The surface this antibody Fv covers on ZapC, a cell division protein from Idiomarina loihiensis, is a hydrophobic patch where a helix meets a strand, bordered by charged side chains and a neighboring loop. All structures and outcomes here are predicted by computation, and none has been measured.

Target sequence: MESESHWLWLFNTESGKLSVKLSDTDVFDTPYKPSQLVNIHFNEQMMDIEDATTFQIVSETLEAYPADKMPCAPQNAALNATAWCRFGRPQMPQSWHFQKSDISEWPLERRLCELNSGFDQGLFLILDTDDEFATCLLLSEGMQLSAIKSLRQYHVIKVTLNRLLPATVDLALSAQSNWGQQLA

Starting design: VH: QVQLVQSGAEVKKPGASVKLSCKASGYTFTEYYINWVRQAPGKGLEWIARIYPGSGSTYYNEKFKGRATLTADKSTSTAYMQLSSLRSEDTAVYFCARDRGAYWLKGYFDYWGQGTTVTVSS VL: DIVMTQSPSSLSASVGDRVTITCKASQGISSYVAWYQQKPGKAPKALIYSASTLQSGVPDRFTGSGSGTDFTLTISSLQPEDFADYFCQQHNSYPLTFGGGTKVEIK

Predicted starting complex, target first:
């Protein structure tokens, strides 16, 4: 699927939401509050080539999985990932919500992970990694982090790499592909 | 204006070491990876390693592990590569290159230094 | 290691010709392919990333296509400044690996 060259970023001041105008009749709202975003003082703004590239890559990554194994529509995840990559406020790590793993490094080609809070285990899209941290976008419908705190779908959290677990969907597929060459 | 300026040509004997530099300007040095790639005369390109200057963290092609060492100096925005136990087959042009830094474009090199020629001969 | 097999190794062409260069990965790499141009004695210059996205400042006569294992760089109307070496590169997995190159020469 190609990104649409006519798509526009829109900040809807009535709803308070960063949105994408997909056509004259279709507007996609992101779930992010203005306090989570930067550089949002504009009327309408065209998606640039980097936005389109992010959307394409995320869509292709998620569409490679069987639809019944994904907790979200790939296009919705790709629109929210593109929005966060462009407008998301840099985050402080919040690793203490999650149980540690044995992982000390994360392979470049592994774009999905899971995190385990002890209350829930959720599927995430990795938006970025360095050698210390991963920035992760929740694909699962929601995830309980503690007795009183939850993370909502498409919301983003930053963790140290030693919290990452291999995604279950990748473990099933990795027996037949390059994704499975690194074993936990 | 993103720019990577590399140190001058080097002539070395087998068994010696060489330390190459790559000075970055026009962007925030600590927020992008620096990769090192070499090209032997008349040959293709070979990736050596990369460093994240923000943390100093490195990852090496297994072929060069134990001989190549990457470092970065944040105060001068300069990345370094040291290659030890040089052999004649290490004769090449060595490039530094910036990893684009977009979330999904790691490993894509949008800006390259001019290259440093290293000649290893007796 | 992912092997990138590039073909042809060289070709001769005239200004105005349509030129096609192919690159085949030894295993699936989705769309994580870049293309570079290199002139003699110079550093490579980025042309295309993510298989088909044009780097800023690159003329639209360059197009990239493909996904999975088979990738193509096409120059729709060759110009005098396009005579150079061309390399594909995968950025799916470490180690990062390059194709063997294609020399595009004046006929």
């Amino acid at each position: 699927m190609e990104s649409e060259s006519h798509w526009l970023w829109l900040f809807n001041t009535e709803s308070g939401k960063l949105s994408v105008k997909l056509s004259d009749t279709d507007v996609f709202d992101t779930p992010y509050k203005p306090s989570q975003l930067v550089n949002i003082h504009f009327n309408e703004q065209m998606m640039d080539i980097e936005d389109a590239t992010t959307f394409q890559i995320v869509s292709e990554t998620l569409e490679a999985y069987p639809a019944d194994k994904m907790p979200c529509a790939p296009q919705n995840a790709a629109l929210n990932a593109t929005a966060w990559c462009r407008f998301g406020r840099p985050q402080m790590p919040q690793s203490w919500h999650f149980q540690k793993s044995d992982i000390s490094e994360w392979p470049l080609e592994r774009r999905l992970c899971e995190l385990n809070s002890g209350f829930d285990q959720g599927l995430f899209l990795i938006l970025d990694t360095d050698d210390e941290f991963a920035t992760c976008l929740l694909l699962s419908e929601g995830m309980q982090l503690s007795a009183i705190k939850s993370l909502r779908q498409y919301h983003v959290i930053k963790v140290t790499l030693n919290r990452l677990l291999p995604a279950t969907v990748d473990l099933a597929l990795s027996a037949q592909s390059n994704w499975g060459q690194q074993l936990a | 204006q993103v720019q990577l300026v590399q140190s001058g040509a080097e002539v070395k004997k087998p068994g010696a070491s060489v330390k190459l530099s790559c000075k970055a300007s026009g962007y925030t040095f600590t927020e992008y990876y620096i990769n090192w790639v070499r090209q032997a005369p008349g040959k293709g390109l070979e990736w050596i390693a990369r460093i994240y200057p923000g943390s100093g963290s490195t990852y090496y092609n297994e072929k060069f592990k134990g001989r190549a060492t990457l470092t970065a100096d944040k105060s001068t925005s300069t990345a370094y590569m040291q290659l030890s136990s040089l052999r004649s087959e290490d004769t090449a042009v060595y490039f530094c290159a910036r990893d684009r830094g977009a979330y999904w474009l790691k490993g894509y090199f949008d800006y390259w230094g001019q290259g440093t020629t290293v000649t290893v001969s007796s | 290691d992912i092997v990138m097999t590039q073909s042809p190794s060289s070709l001769s062409a005239s200004v105005g010709d349509r030129v096609t260069i192919t690159c085949k990965a030894s295993q699936g790499i989705s769309s994580y392919v870049a293309w570079y141009q290199q002139k003699p004695g110079k550093a490579p210059k980025a042309l295309i990333y993510s298989a088909s996205t044009l780097q800023s400042g690159v003329p639209d006569r360059f197009t990239g296509s493909g996904s999975g294992t088979d990738f193509t760089l096409t120059i729709s109307s060759l110009q005098p400044e396009d005579f150079a070496d061309y390399f594909c590169q995968q950025h799916n997995s470490y180690p990062l690996t390059f194709g063997g190159g294609t020399k595009v020469e004046i006929k």

Binder residues are marked HC (heavy chain) or LC (light chain) and numbered sequentially along each chain. Unmarked residues belong to the target. At the start, HC Y103 and HC W104 in CDR-H3 cover the patch around I57, V58, L125 and L127. Each mutant is made from and compared with the incumbent, the best design so far.

LC Y32 lies against I57 and R111 and hydrogen-bonds to the latter. What does LC Y32→D do?

Result: It ranks far lower, with no reliable binding pose. Aspartate could in principle pair with arginine, but probably cannot replace the ring's packing.

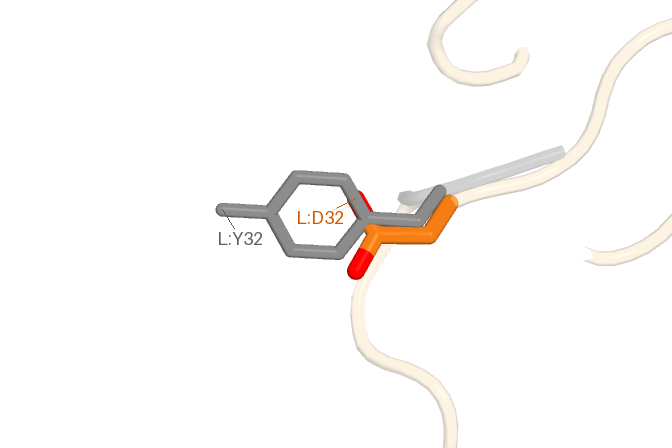
LC Y32→D, with the old binder overlaid on the new pose, the old side chain gray and the new orange, and no target residue (blue elsewhere) near enough to draw. The close-ups each come from a single predicted structure, whose polar contacts are dashed; the text follows the consensus of the predictions, so the two can differ.

LC G28 in CDR-L1 has no stable target contact. Does LC G28→L matter?

Result: The rank is essentially unchanged, and the incumbent stays. Leucine finds no partner either. Elsewhere, LC S93 gains a hydrogen bond to E109 while CDR-H3 loses some packing.

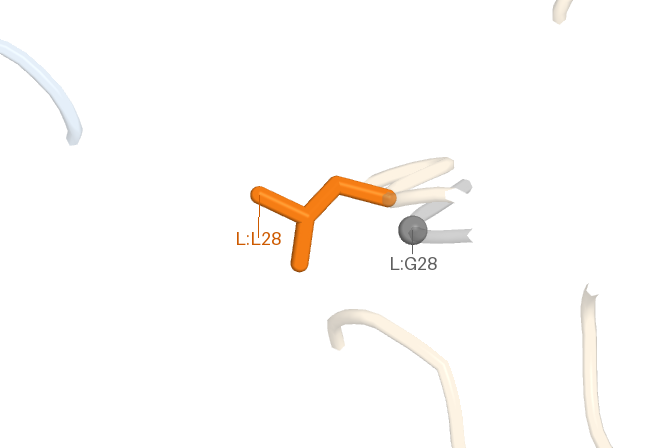
LC G28→L, with no target residue close enough to show.

HC G101 in CDR-H3 also lacks a lasting contact. How does HC G101→P fare?

Result: It ranks higher and becomes the incumbent. Proline makes no lasting contact itself, while HC S55 gains a hydrogen bond to D131 and some packing on E50 and T54 disappears. Its restricted backbone may steady the loop in a useful shape.

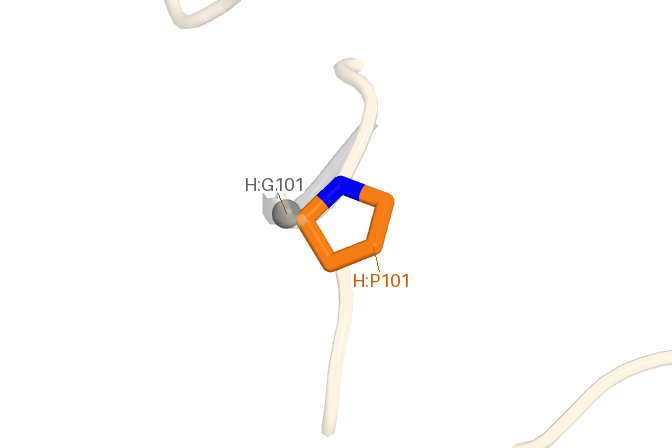
HC G101→P, with no target residue in drawing range.

HC R100 forms a salt bridge with E50. What follows from HC R100→S?

Result: The mutation is computed to be slightly favorable and is kept. Serine gives up the bridge and gains nothing, so the contacts do not explain the improvement.

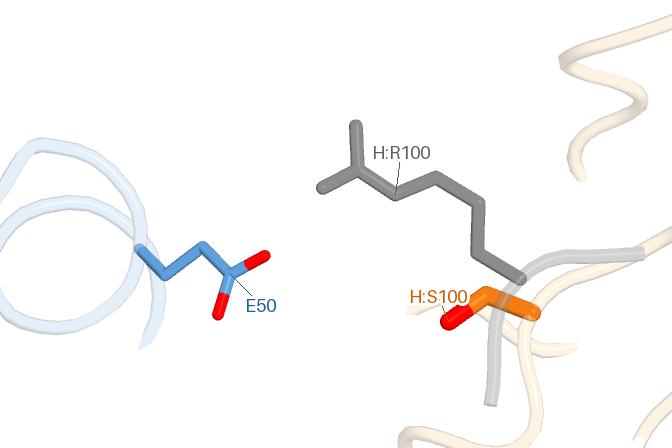
HC R100→S beside target E50.

HC S100 has no stable contact, LC S30 grazes T61, and LC T53 rests on I49 and hydrogen-bonds to target T53. What about HC S100→T + LC S30→R + LC T53→Y?

Result: This mutant ranks far lower and cannot be placed with confidence. Tyrosine may crowd the helix, but no single mutation can be blamed.

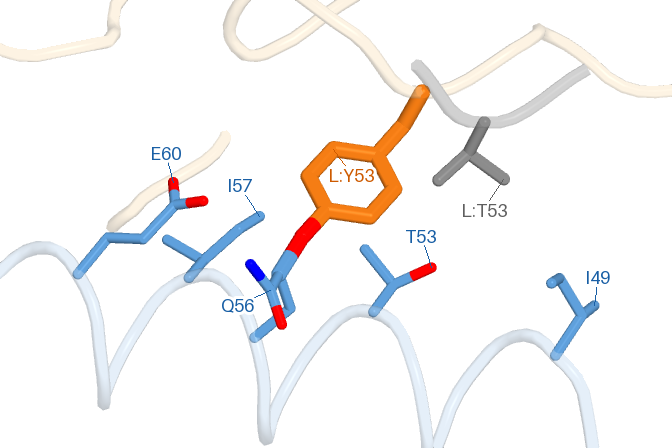
LC T53→Y among target I49, T53, Q56, I57 and E60.

LC G28 still has no partner. What happens with LC G28→Y?

Result: It ranks about level and is not kept. Tyrosine reaches A64, and other LC contacts form with Q56, Q181 and A184, but hydrogen bonds to T129 and E109 are lost. The gains and losses may cancel.

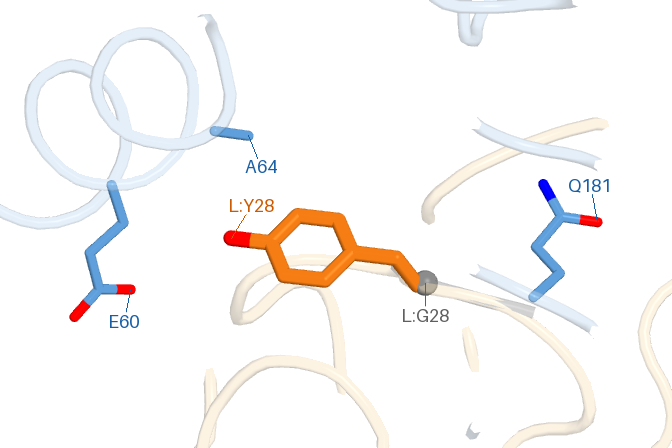
LC G28→Y with target E60, A64 and Q181.

HC E31, HC K65 and HC S100 all lack steady contacts. How does HC E31→R + HC K65→Q + HC S100→T compare?

Result: It is computed to be strongly unfavorable. The binder adopts a different pose, with HC R31 hydrogen-bonding to T54 and touching I57, and HC T100 touching I49 and hydrogen-bonding to target T53. HC Q65 stays free. These contacts apparently do not make up for leaving the earlier arrangement.

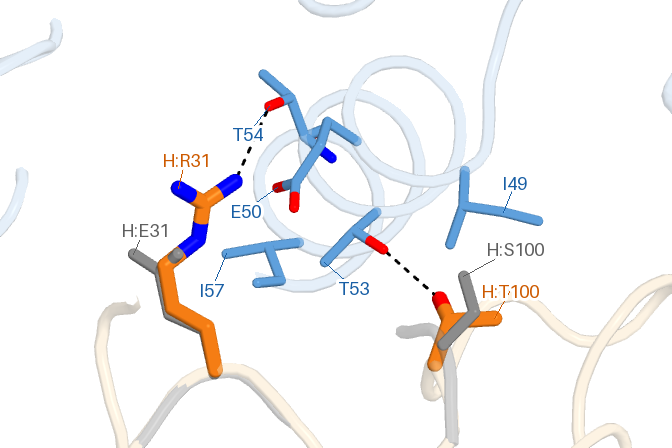
HC E31→R + HC S100→T near target I49, E50, T53, T54 and I57, with the old binder overlaid on the new pose.

In CDR-L3, LC H91 brushes L108 and R111 and LC S93 lies against E109, while HC S100 is free. What comes of HC S100→T + LC H91→Y + LC S93→R?

Result: The mutant ranks far lower, without a dependable pose. Arginine near E109 looks complementary, but the larger CDR-L3 side chains may not fit against the target loop.

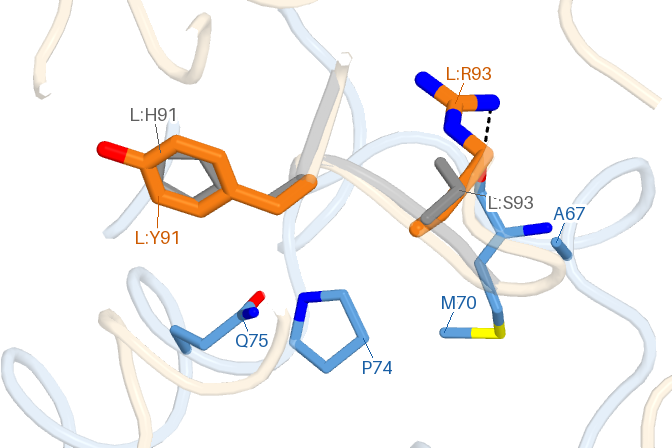
LC S93→R + LC H91→Y near target A67, M70, P74 and Q75, with the old binder overlaid on the new pose.

HC W104 nestles against I57, V58, R111, L125 and L127. With the noncontacting HC S100 changing too, where does HC S100→T + HC W104→F rank?

Result: About level, so the incumbent stays. Threonine is free, and phenylalanine keeps the same partners, suggesting that a smaller aromatic ring suffices. HC Y33 gains contacts with T129 and D131, while HC Y103 and HC K106 lose some along the strand.

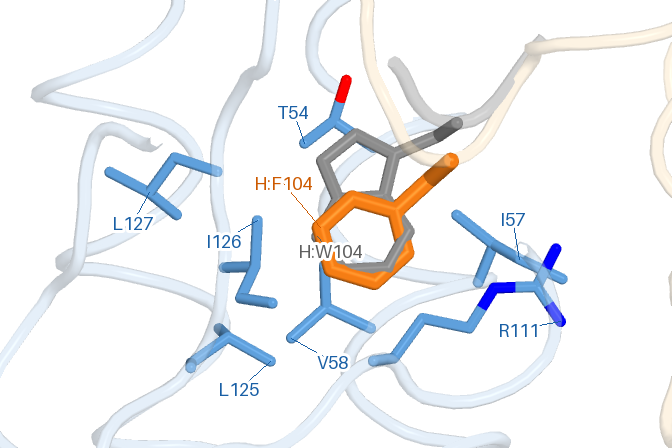
HC W104→F with target T54, I57, V58, R111, L125, I126 and L127.

Does HC S100→L, alone at this noncontacting position, make a difference?

Result: It ranks slightly higher and is carried forward. Leucine has no stable contact either, leaving the small gain unexplained.

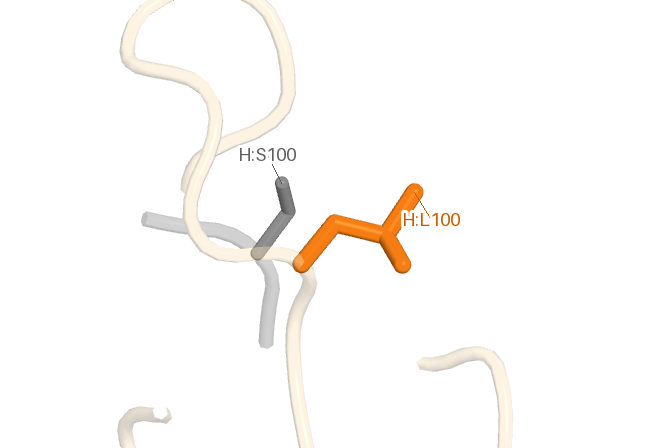
HC S100→L, with no target residue near enough to draw.

HC Y59 grazes E105, and HC Y103 touches L108, R111, I126, L127 and D128. LC Y32 lies against I57 and R111, hydrogen-bonding to T61 and R111. What does HC Y59→N + HC Y103→N + LC Y32→D do?

Result: It is computed to be strongly unfavorable, and the pose is uncertain. Lost aromatic packing is the likely cause. LC Y32→D was already damaging alone, so the cost of the other mutations is unknown.

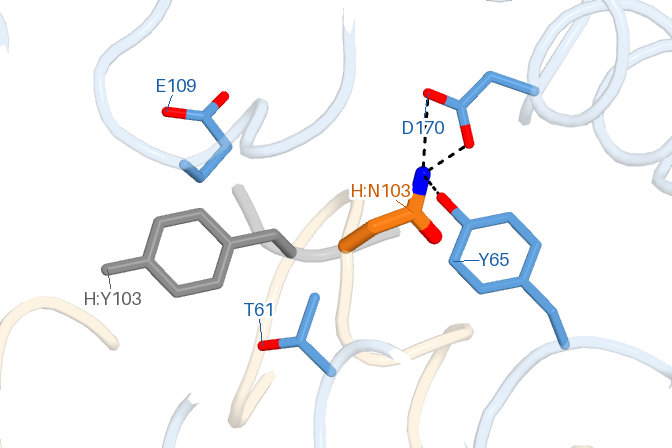
HC Y103→N near target T61, Y65, E109 and D170, with the old binder overlaid on the new pose.

HC Y103 spans the target's loop and strand, HC K106 touches L108 and hydrogen-bonds to T129, and LC T53 hydrogen-bonds to target T53. How does HC Y103→Q + HC K106→H + LC T53→Y fare?

Result: It ranks far lower and yields no trustworthy pose. Several contacts are probably disrupted at once, and their contributions cannot be separated.

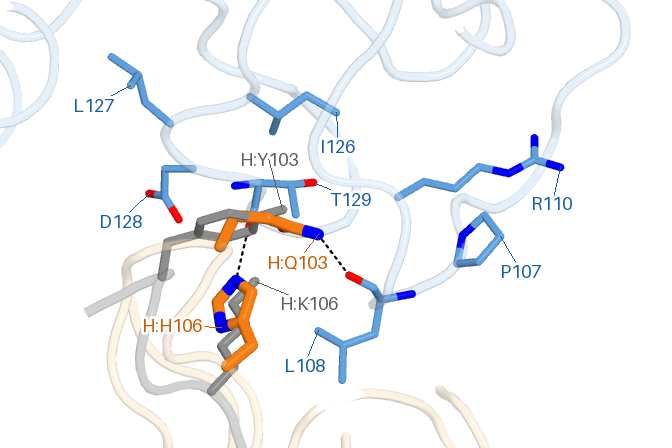
HC Y103→Q + HC K106→H with target P107, L108, R110 and I126 through T129.

Neither HC L100 nor HC L105 holds a steady contact. What is the effect of HC L100→T + HC L105→Y?

Result: The pair is computed to be strongly unfavorable, with no reliable placement. HC T100 was tolerated alongside HC F104, so suspicion falls on the tyrosine, which may be too bulky beside the helix.

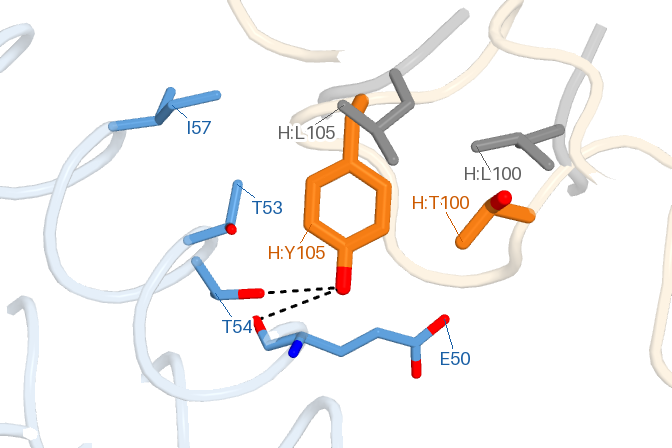
HC L100→T + HC L105→Y with target E50, T53, T54 and I57.

LC S50 skims target T53, Q56 and I57, LC Y94 rests on L108, and HC L100 is free. What about HC L100→T + LC S50→A + LC Y94→W?

Result: This mutant ranks higher and becomes the incumbent. Threonine stays free, alanine skims target T53 and I57, and tryptophan rests on L108. The HC Y103 backbone now hydrogen-bonds to R111, and HC W104 reaches T61 and bonds to the I126 backbone, although other hydrogen bonds are lost. CDR-H3 may be better seated, but no one mutation can take the credit.

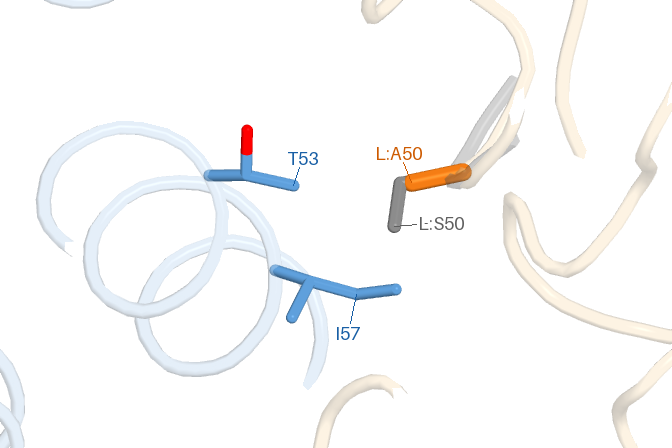
LC S50→A beside target T53 and I57.

HC G107 has no stable contact, LC A50 skims the helix, and LC W94 touches L108. Where does HC G107→A + LC A50→S + LC W94→Y land?

Result: It ranks far lower. The restored LC residues keep the same partners. HC A107 grazes L108, while HC Y103 and HC K106 lose their packing there and the HC Y103 bond to R111 disappears. The added methyl may distort CDR-H3, outweighing gains such as a salt bridge from HC R50 to D131.

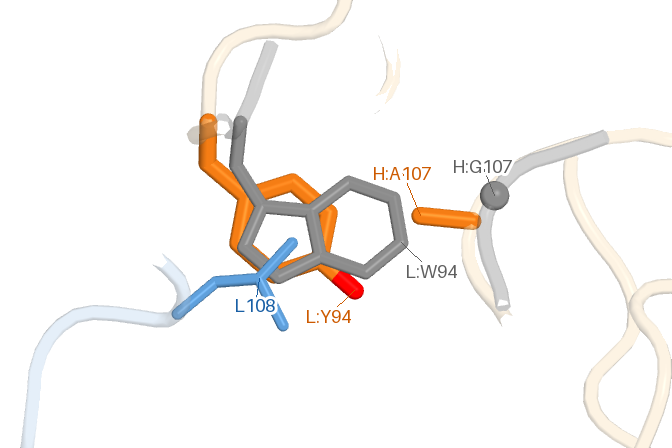
HC G107→A + LC W94→Y around target L108.

HC K106 and LC W94 both lie against L108, and LC A50 skims target T53 and I57. What happens with HC K106→Y + LC A50→S + LC W94→Y?

Result: It is computed to be strongly unfavorable, and no clear pose emerges. A rigid ring may not fit where the flexible lysine does, though the LC mutations could contribute.

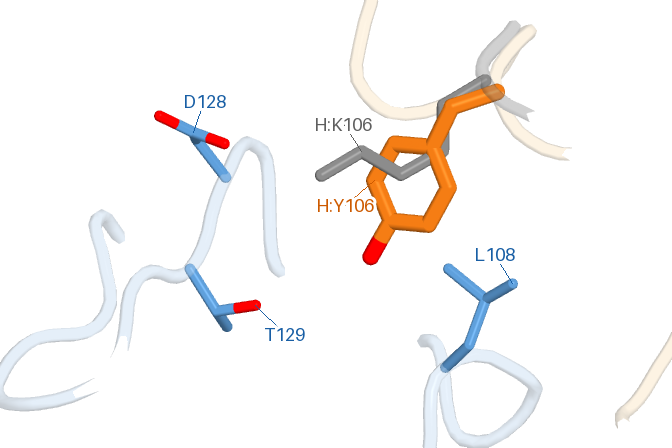
HC K106→Y with target L108, D128 and T129.

HC A102 makes no lasting contact. Does HC A102→S change anything?

Result: It ranks slightly higher and is kept. Serine just reaches T54, and its hydroxyl may suit this polar edge of the helix.

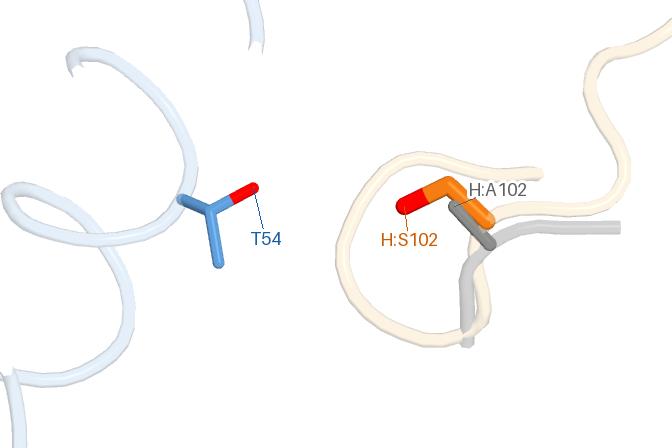
HC A102→S beside target T54.

LC A50 now sits against I57, and LC W94 against L108. How does LC A50→S + LC W94→Y fare by itself?

Result: The pair is computed to be roughly neutral, and the incumbent stays. Serine only brushes target T53 and I57, while tyrosine keeps L108. This suggests that HC G107→A and HC K106→Y drove the earlier drops, although the background now differs at HC 102.

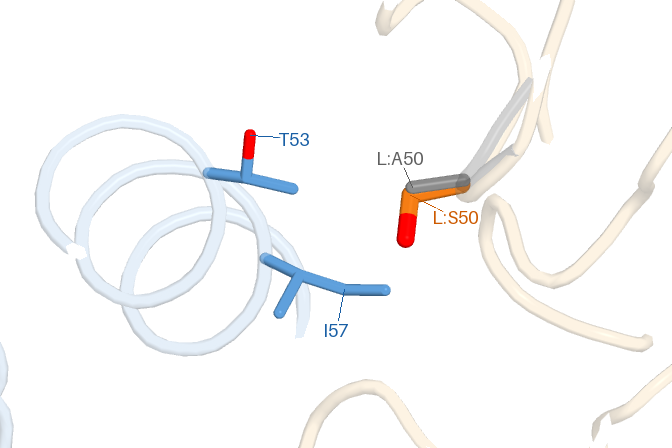
LC A50→S beside target T53 and I57.

HC S102 grazes T54, and LC W94 still rests on L108. What does HC S102→K + LC W94→Y do?

Result: It ranks slightly higher and is adopted. Lysine lies along E50 and forms a salt bridge with it. Tyrosine holds L108, though HC K106 loses that contact. The new charge pair is a plausible source of the gain, but it is not tested alone.

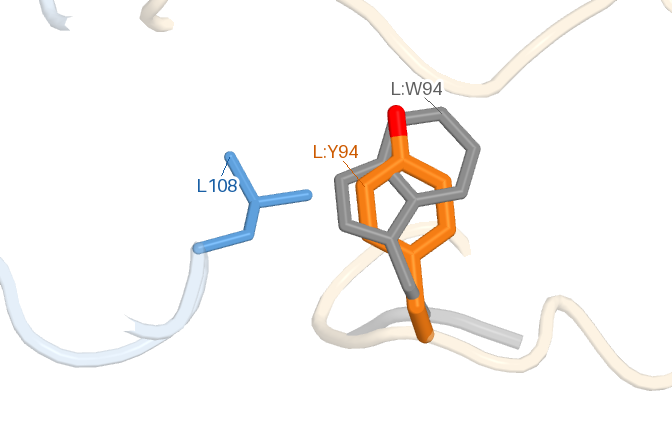
LC W94→Y beside target L108.

This last incumbent is the best design overall. It carries HC R100→T + HC G101→P + HC A102→K + LC S50→A, ranks far higher than the start, and has a confidently predicted interface.

Final design: VH: QVQLVQSGAEVKKPGASVKLSCKASGYTFTEYYINWVRQAPGKGLEWIARIYPGSGSTYYNEKFKGRATLTADKSTSTAYMQLSSLRSEDTAVYFCARDTPKYWLKGYFDYWGQGTTVTVSS VL: DIVMTQSPSSLSASVGDRVTITCKASQGISSYVAWYQQKPGKAPKALIYAASTLQSGVPDRFTGSGSGTDFTLTISSLQPEDFADYFCQQHNSYPLTFGGGTKVEIK

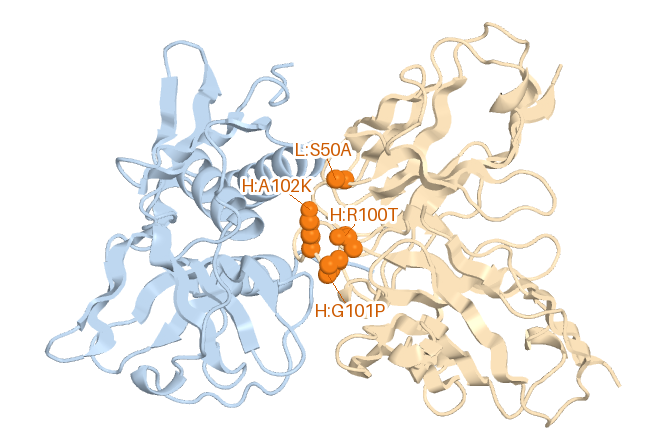
The whole final complex, with the target pale blue, the binder pale orange and side chains that differ from the start as orange spheres.

Against this surface, the predictions favor an aromatic core. HC Y103 spans L108, R111 and the strand from I126 to T129. HC W104 covers I57, V58, T61, R111 and L125, and phenylalanine appears tolerable there. LC Y32 links I57 with R111, and either tyrosine or tryptophan at LC 94 covers L108.

Around that core, the favored design pairs HC K102 with E50, lays HC L105 against the helix, and keeps LC 50 small beside I57. Short hydroxyl side chains supply hydrogen bonds: HC S57 to D131, LC S31 to E60, and LC T53 to target T53. Proline is favored at HC 101, probably for loop shape, and HC 100 needs no salt bridge.

The predictions argue most directly against aspartate at LC 32. Combined mutants also caution against alanine at HC 107 and tyrosine at HC 105 or HC 106, and, less certainly, against tyrosine at LC 53, bulkier residues at LC 91 and LC 93, and loss of the ring at HC 103.